# Nanobody substitutions against a cyclophilin TM1367-like domain

The target is a cyclophilin TM1367-like domain-containing protein.

Target sequence: MVETKILIDFEDIGIVECTLSDENNPRTYAAVLSRIPFESRANTWGAEIYFDTPITASIENSKKKVNIGDVAYWPPGKALCLFFGPTLASKGSEPVAASPVNVIGKVTKNIDVLSKVKDGTRLMVRFT

Starting nanobody, numbered sequentially rather than by an antibody scheme: EVQLVESGGGLVQAGGSLRLSCVASGISVLSSVMAWYRQPPGNERDWVATIKKRGTNYADSVKGRFTVSRDNAKNTLYLQMNSLEPEDTATYYCWDADRDIWGQGTLVTVSS

Co-folded model of the target and the binder:
């Protein structure tokens, strides 16, 4: 298992630290790392933040039911997703993706920043 | 009640063009995350294109030939398909990701 720390800097709101790993979705993990750093803009979807990436990756070891703090790649949106609570697809308190996602990591610091992020917030994904 | 109704499918010669429509009711297409999928005969449903609040994405097999768009006034999602090939033969479905709702599909047949 290889781990990499990244920062997601939400302009004028705060910085979130994520730890990514190759444990579950190694091809997606590698593809994401190959395109850092990049800029994007946030979208909200219940207690999920997602944003476009320059990354192309297919379904790998994907799932719809995820955990709070999960960082995942969503192939139809070419997007990274940060889950911090129930989404529009959730029936209870657990996060559920709209369709299967490749989980590649966890938010490890400042997860509370995500609740302050709004549609259109500018962001930068970078290494530490 | 949310409903999605696809139309515009039919028979077209290779190299031709076709525009599919997906008329929505009970939701607004303007800020919904929506997608087109297709199911070739005897095969699984494949992703074609996604339209998000910000931006669009295409499967590699259709990039440069297909364009997804929406018309807020008509509450309609479109798929413009150009340079059609026999491999594009499929039933095409629109999908509302926000509510996990599918249309009934419209058949596109591309003849050589």

All structures and effects described here come from a structural model, so they are plausible predictions that remain unmeasured.

## Arginine in place of Lys52

Q: Nanobody Lys52, in CDR2, forms a salt bridge with target Asp52 and hydrogen-bonds to the target's Gly77 backbone. Is the arginine mutant expected to keep, gain or lose binding?

A: It is likely to lose a great deal, and the starting design remains the current lead. No reliable complex emerges. Arginine keeps the charge, so its broader tip probably fits the site poorly.

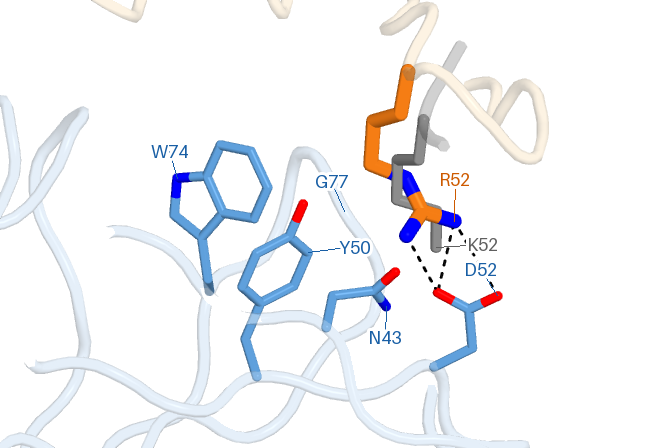
Arginine replaces Lys52 near target Asp52 and Gly77, with the old side chain gray, the new one orange and target residues blue. Throughout, dashed lines are the polar contacts of just the one model drawn; the text follows the consensus of the predictions, so the two can differ.

## Leucine in place of Val33

Q: Nanobody Val33, in CDR1, rests against target Trp74. Should leucine here go into affinity maturation?

A: Yes; it is predicted to boost binding, and this mutant becomes the current lead. Leucine reaches both Trp45 and Trp74 of the target, suggesting that a longer nonpolar chain better covers these rings. Nanobody Lys52 gains contact with target Tyr50, while nanobody Trp95 loses target Trp74.

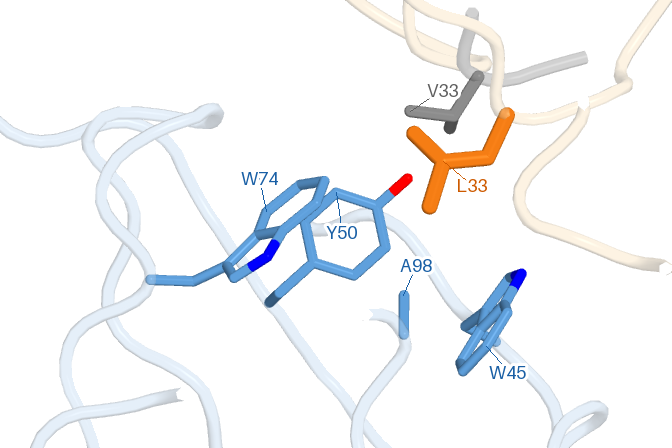
Leucine replaces Val33 beside target Trp45 and Trp74.

## Glutamine in place of Leu33, leucine in place of Asp98

Q: Nanobody Leu33 touches both target tryptophans, while Asp98, in CDR3, hydrogen-bonds to target Trp45 and touches target Leu88. Do these substitutions favour or disfavour the modelled complex?

A: They strongly disfavour it, leaving its arrangement uncertain. Putting an amide against aromatic rings and removing a hydrogen-bond acceptor could each contribute.

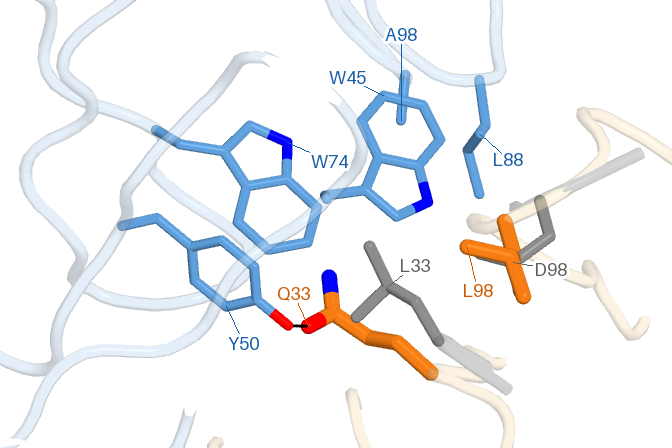
Glutamine replaces Leu33 and leucine replaces Asp98 near target Trp45, Trp74 and Leu88.

## Arginine in place of Gly55, tryptophan in place of Tyr58

Q: In the nanobody's CDR2, Gly55 has no lasting target contact and Tyr58 grazes target Lys78. Is this mutant predicted to be the better binder?

A: No, far worse, with no dependable placement. Such sparse contacts do not explain the loss, though the loop may need glycine's flexibility.

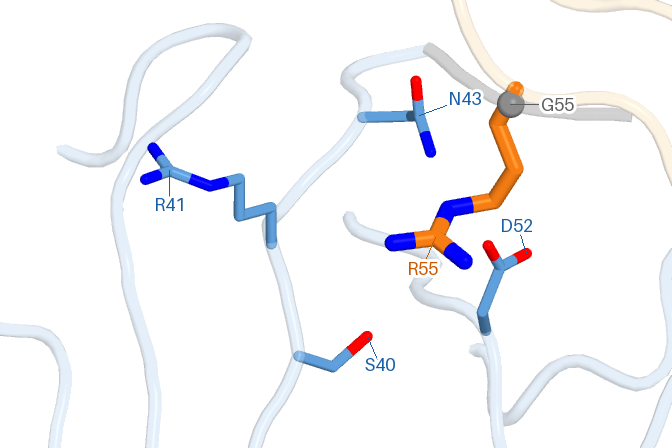
Arginine replaces Gly55 near target Arg41 and Asn43, overlaid on the earlier pose.

## Aspartate in place of Leu33, glutamate in place of Ala97

Q: Nanobody Leu33 covers the target tryptophans, and Ala97, in CDR3, brushes target Trp45 and Ala98. What is the predicted binding consequence?

A: Decline. It is steep, and the model cannot settle on a complex. Burying carboxylates against this nonpolar patch is probably costly.

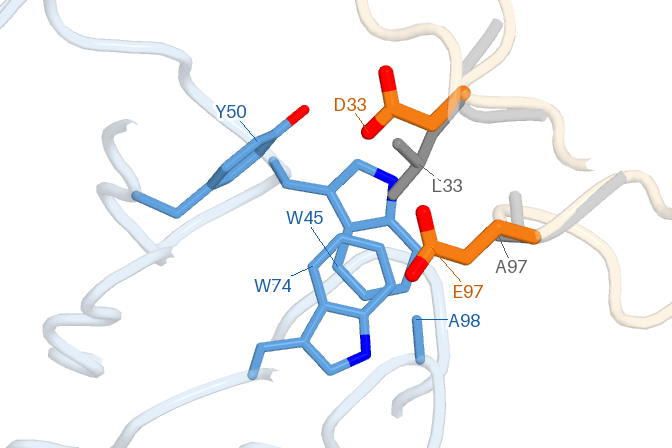
Aspartate replaces Leu33 and glutamate replaces Ala97 near target Trp45 and Trp74, overlaid on the earlier pose.

## Tryptophan in place of Lys52, valine in place of Gly55

Q: Nanobody Lys52 engages target Tyr50, Asp52 and Gly77, while Gly55 has no regular partner. Is this mutant expected to keep, gain or lose binding?

A: It is likely to lose heavily, and its position is unresolved. Tryptophan cannot form the salt bridge, and valine may strain the loop.

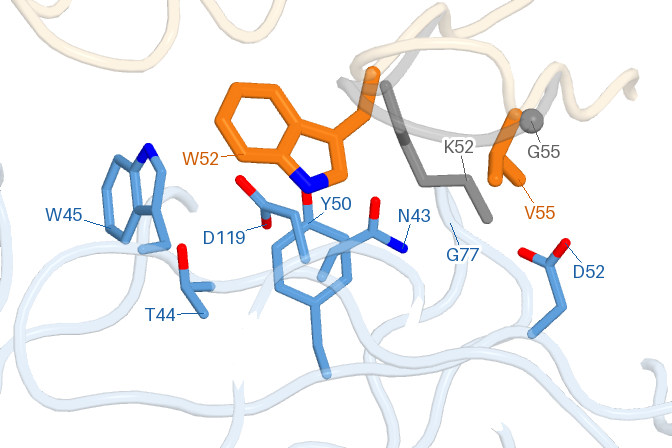
Tryptophan replaces Lys52 and valine replaces Gly55 near target Tyr50, Asp52 and Gly77, overlaid on the earlier pose.

## Tyrosine in place of Arg54, isoleucine in place of Asp98

Q: Nanobody Arg54, in CDR2, touches target Gly120 and makes a backbone hydrogen bond with target Asn43. Nanobody Asp98 bonds to target Trp45. Should these substitutions go forward?

A: No; they are predicted to undermine binding severely, with no trustworthy pose. Isoleucine's side chain cannot hydrogen-bond, but the two effects are not separated.

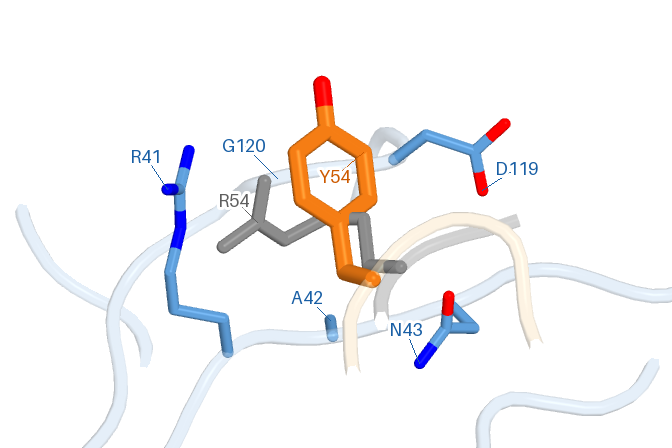
Tyrosine replaces Arg54 near target Arg41, Asn43 and Gly120.

## Phenylalanine in place of Asp98

Q: Nanobody Asp98 contacts target Trp45 and Leu88. Does phenylalanine alone favour or disfavour the modelled complex?

A: It greatly disfavours it, and no clear binding mode appears. Even beside nonpolar residues, a small hydrogen-bond acceptor seems to suit this position better than a ring.

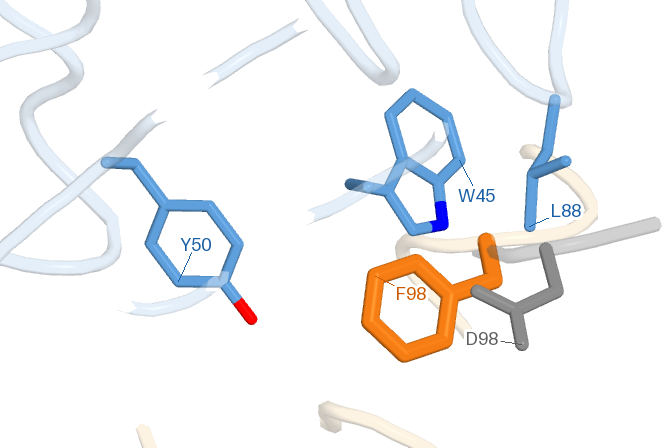
Phenylalanine replaces Asp98 near target Trp45 and Leu88.

## Valine in place of Leu33, glutamate in place of Asp98

Q: Nanobody Leu33 spans target Trp45 and Trp74, and Asp98 bonds to that same Trp45. Is this mutant predicted to be the better binder?

A: No, much worse, without a credible complex. The starting design docks with valine, which points to glutamate: length at nanobody position 98 apparently matters as well as charge.

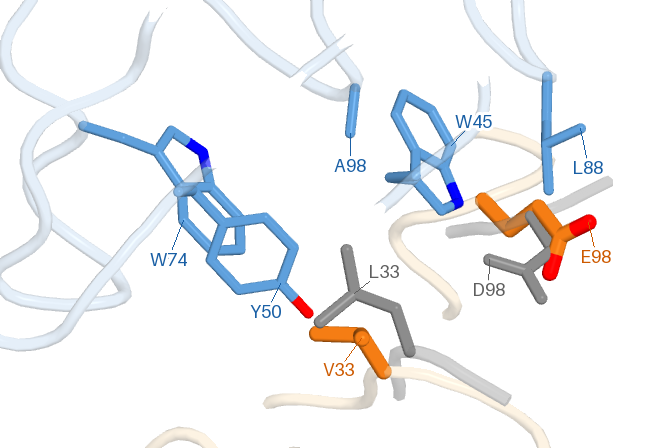
Valine replaces Leu33 and glutamate replaces Asp98 near target Trp45, Trp74 and Leu88.

## Isoleucine in place of Leu33, proline in place of Gly55

Q: Nanobody Leu33 lies on the target tryptophans, while Gly55 holds no steady contact. What is the predicted effect on binding?

A: Decline. The drop is large and the docking uncertain. Isoleucine branches closer to the backbone and proline restricts the loop, so either could be responsible.

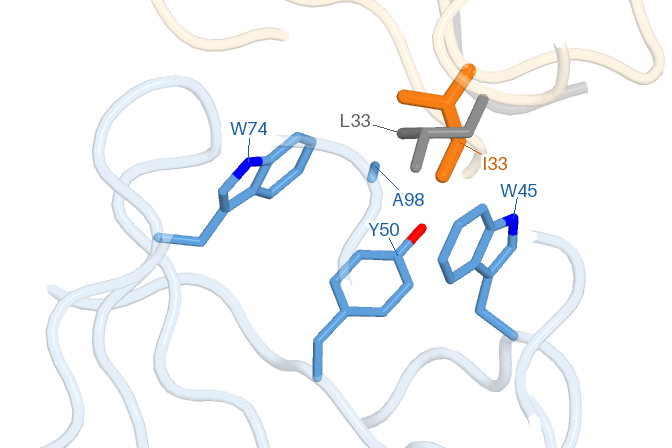
Isoleucine replaces Leu33 beside target Trp45 and Trp74.

## Arginine in place of Lys53, aspartate in place of Asn57

Q: In CDR2, nanobody Lys53 pairs with target Asp119 and bonds to the target's Thr44 backbone. Nanobody Asn57 bonds to the target's Gly77 backbone and touches its Lys78. Is binding expected to hold, rise or fall?

A: It is likely to fall sharply. Arginine finds no steady partner, aspartate keeps only target Lys78, and nanobody Leu33 leaves target Trp45. These losses seem to outweigh gains such as a hydrogen bond from nanobody Tyr37 to target Ser99.

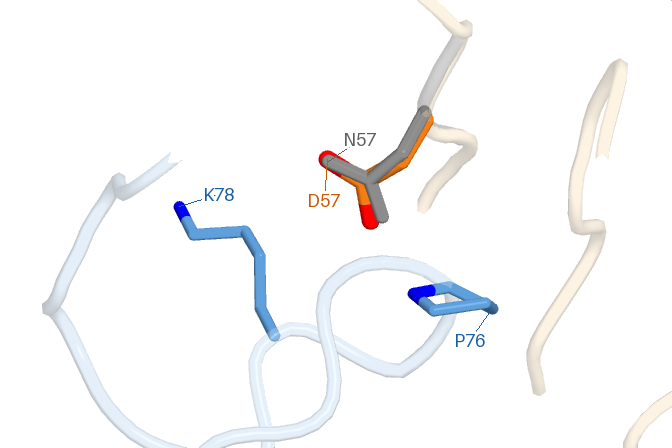
Aspartate replaces Asn57 near target Pro76 and Lys78, with the old nanobody overlaid on the new pose.

## Methionine in place of Thr50, alanine in place of Tyr58

Q: Nanobody Thr50, in CDR2, hydrogen-bonds to the target's Pro76 backbone, and Tyr58 skims target Lys78. Do these substitutions belong in affinity maturation?

A: No; predicted binding is far weaker. Methionine leans on target Trp74 and Pro76 but loses the hydrogen bond, and alanine has no steady contact. Extra packing may not repay the lost hydroxyl, although alanine could share the blame.

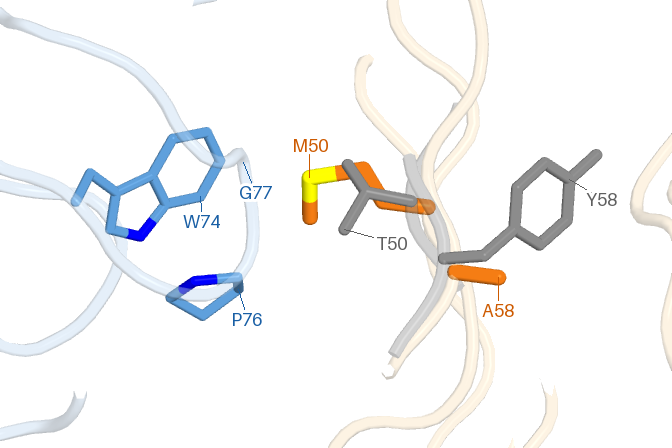
Methionine replaces Thr50 and alanine replaces Tyr58, with target Trp74, Pro76 and Gly77 shown.

## Proline in place of Val29, serine in place of Leu30

Q: Neither of these nanobody CDR1 residues consistently touches the target. Do the substitutions favour or disfavour the modelled complex?

A: They favour it, and this mutant becomes the current lead. Neither new residue makes steady contact, and nanobody Asp60 loses a salt bridge with target Lys78. The contacts do not explain the gain; a better loop shape is one possibility.

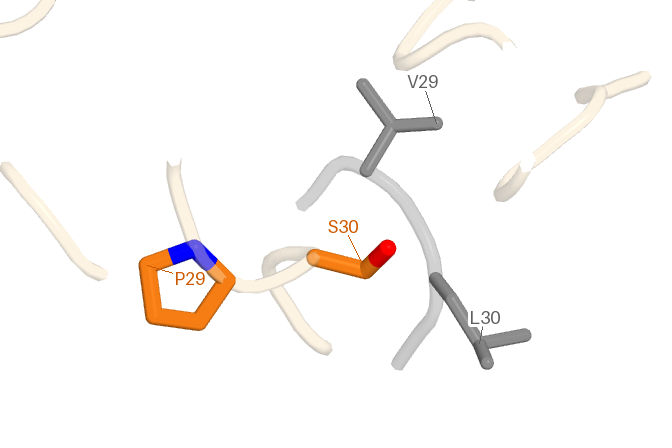
Proline replaces Val29 and serine replaces Leu30, with the old nanobody overlaid on the new pose and no target residue close enough to draw.

## Glycine in place of Arg54, leucine in place of Asn57

Q: Nanobody Arg54 touches target Asn43, Gly120 and the similarly charged Arg41, while Asn57 lies against target Gly77 and Lys78. Is this mutant predicted to be the better binder?

A: Yes, and it becomes the current lead. Glycine has no steady contact, and leucine rests on target Gly77 and Lys78. The pose shifts: nanobody Tyr37 bonds to target Ser99, nanobody Trp95 reaches target Trp45, and nanobody Lys53 loses its salt bridge. Relief of repulsion and nonpolar packing may both help, but neither substitution is tested alone.

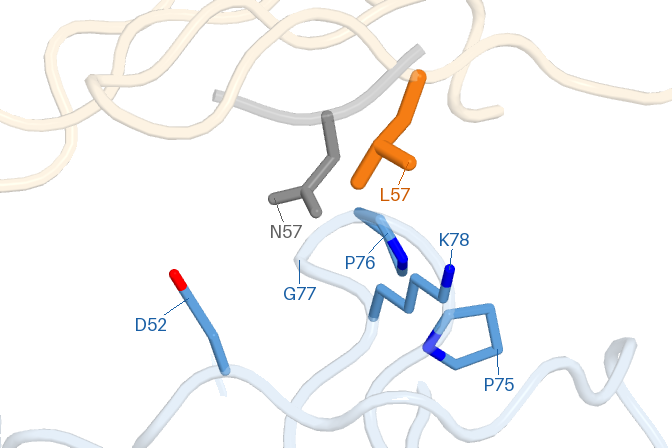
Leucine replaces Asn57 near target Pro76, Gly77 and Lys78.

## Tyrosine in place of Lys52, tryptophan in place of Ala97

Q: Nanobody Lys52 still holds target Asp52 and Gly77, and Ala97 now makes a backbone hydrogen bond with target Trp45. What is the predicted binding consequence?

A: Decline. It is severe, with no convincing pose. Tyrosine removes the charge pair, and tryptophan may crowd the target's Trp45.

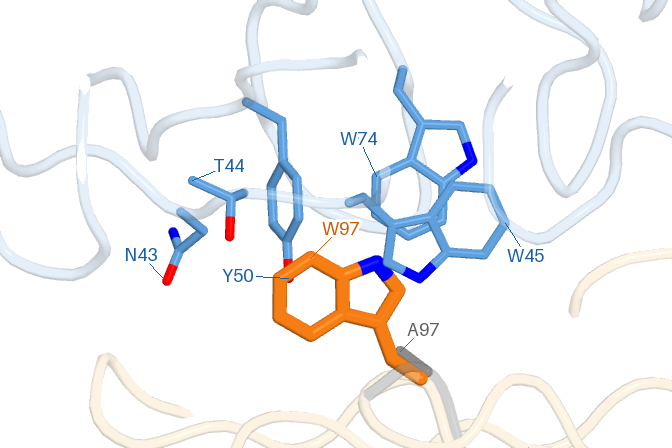
Tryptophan replaces Ala97 near target Trp45 and Tyr50, overlaid on the earlier pose.

## Arginine in place of Leu57, phenylalanine in place of Asp100

Q: Nanobody Leu57 covers target Gly77 and Lys78, while Asp100, in CDR3, touches target Trp45 and Leu88. Is this mutant expected to keep, gain or lose binding?

A: A major loss is likely, and the model cannot place it reliably. Arginine may repel target Lys78, and phenylalanine may be too bulky.

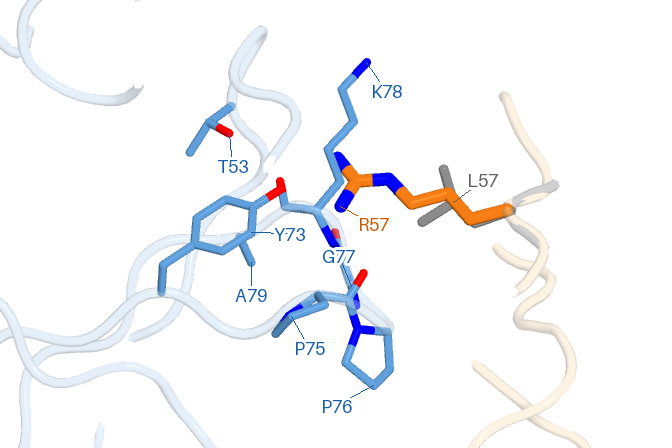
Arginine replaces Leu57 near target Gly77 and Lys78, overlaid on the earlier pose.

## Phenylalanine in place of Thr50, tyrosine in place of Trp95

Q: Nanobody Thr50 bonds to the target's Pro76 backbone, and Trp95, in CDR3, contacts target Trp45, Trp74 and Ala98. Should these substitutions advance?

A: No; they are predicted to weaken binding greatly, leaving no well-defined complex. Losing threonine's hydroxyl and shrinking the aromatic surface could both matter.

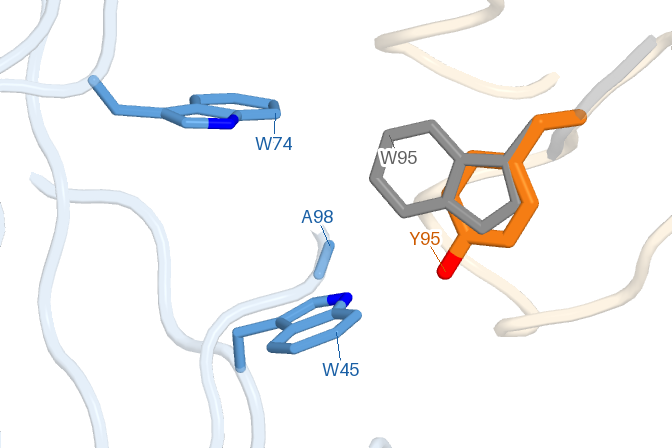
Tyrosine replaces Trp95 near target Trp45, Trp74 and Ala98, overlaid on the earlier pose.

## Glutamate in place of Lys52, leucine in place of Asp100

Q: Nanobody Lys52 pairs with target Asp52, and Asp100 sits against target Trp45 and Leu88. Do these substitutions favour or disfavour the modelled complex?

A: They strongly disfavour it, and its geometry is uncertain. Glutamate probably turns attraction into repulsion, obscuring leucine's own effect.

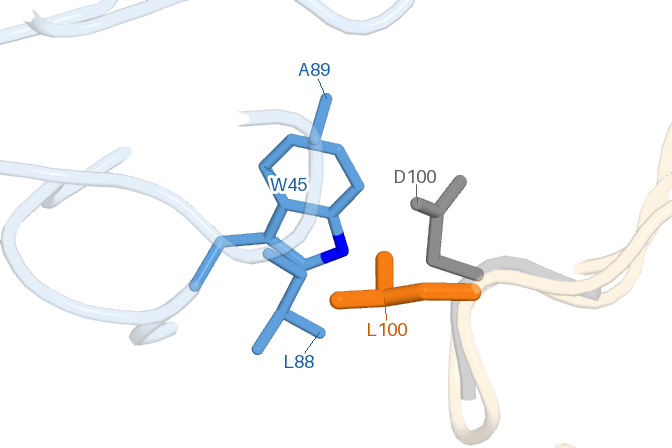
Leucine replaces Asp100 near target Trp45, Leu88 and Ala89, overlaid on the earlier pose.

## What the target wants

The best design carries Pro29, Ser30, Leu33, Gly54 and Leu57. It is predicted to bind far better than the starting nanobody, with a confidently modelled interface.

Final sequence: EVQLVESGGGLVQAGGSLRLSCVASGISPSSSLMAWYRQPPGNERDWVATIKKGGTLYADSVKGRFTVSRDNAKNTLYLQMNSLEPEDTATYYCWDADRDIWGQGTLVTVSS

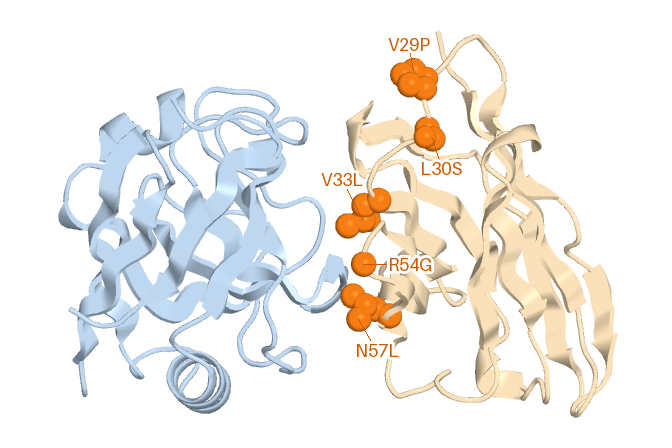
The final complex shows the target in pale blue, the nanobody in pale orange and side chains differing from the start as orange spheres.

The predictions favour nonpolar cover for the target's tryptophans: nanobody Leu33 on Trp74, and nanobody Trp95 on both Trp45 and Trp74. Nanobody Ala97 and Asp100 also meet target Trp45. Over the target's Pro76 to Lys78 stretch, the nanobody places framework Trp47 and Leu57.

The favoured polar anchors are nanobody Lys52 to target Asp52 and Gly77, nanobody Thr50's hydroxyl to the target's Pro76 backbone, and framework Tyr37 to target Ser99.

The predictions argue against replacing nanobody Lys52, even with arginine, or Asp98, although that residue is not among the final interface contacts. With less certainty, since the evidence comes from paired substitutions, they favour keeping nanobody Gly55, avoiding polar side chains at nanobody position 33, and keeping positive charge away from target Arg41 and Lys78.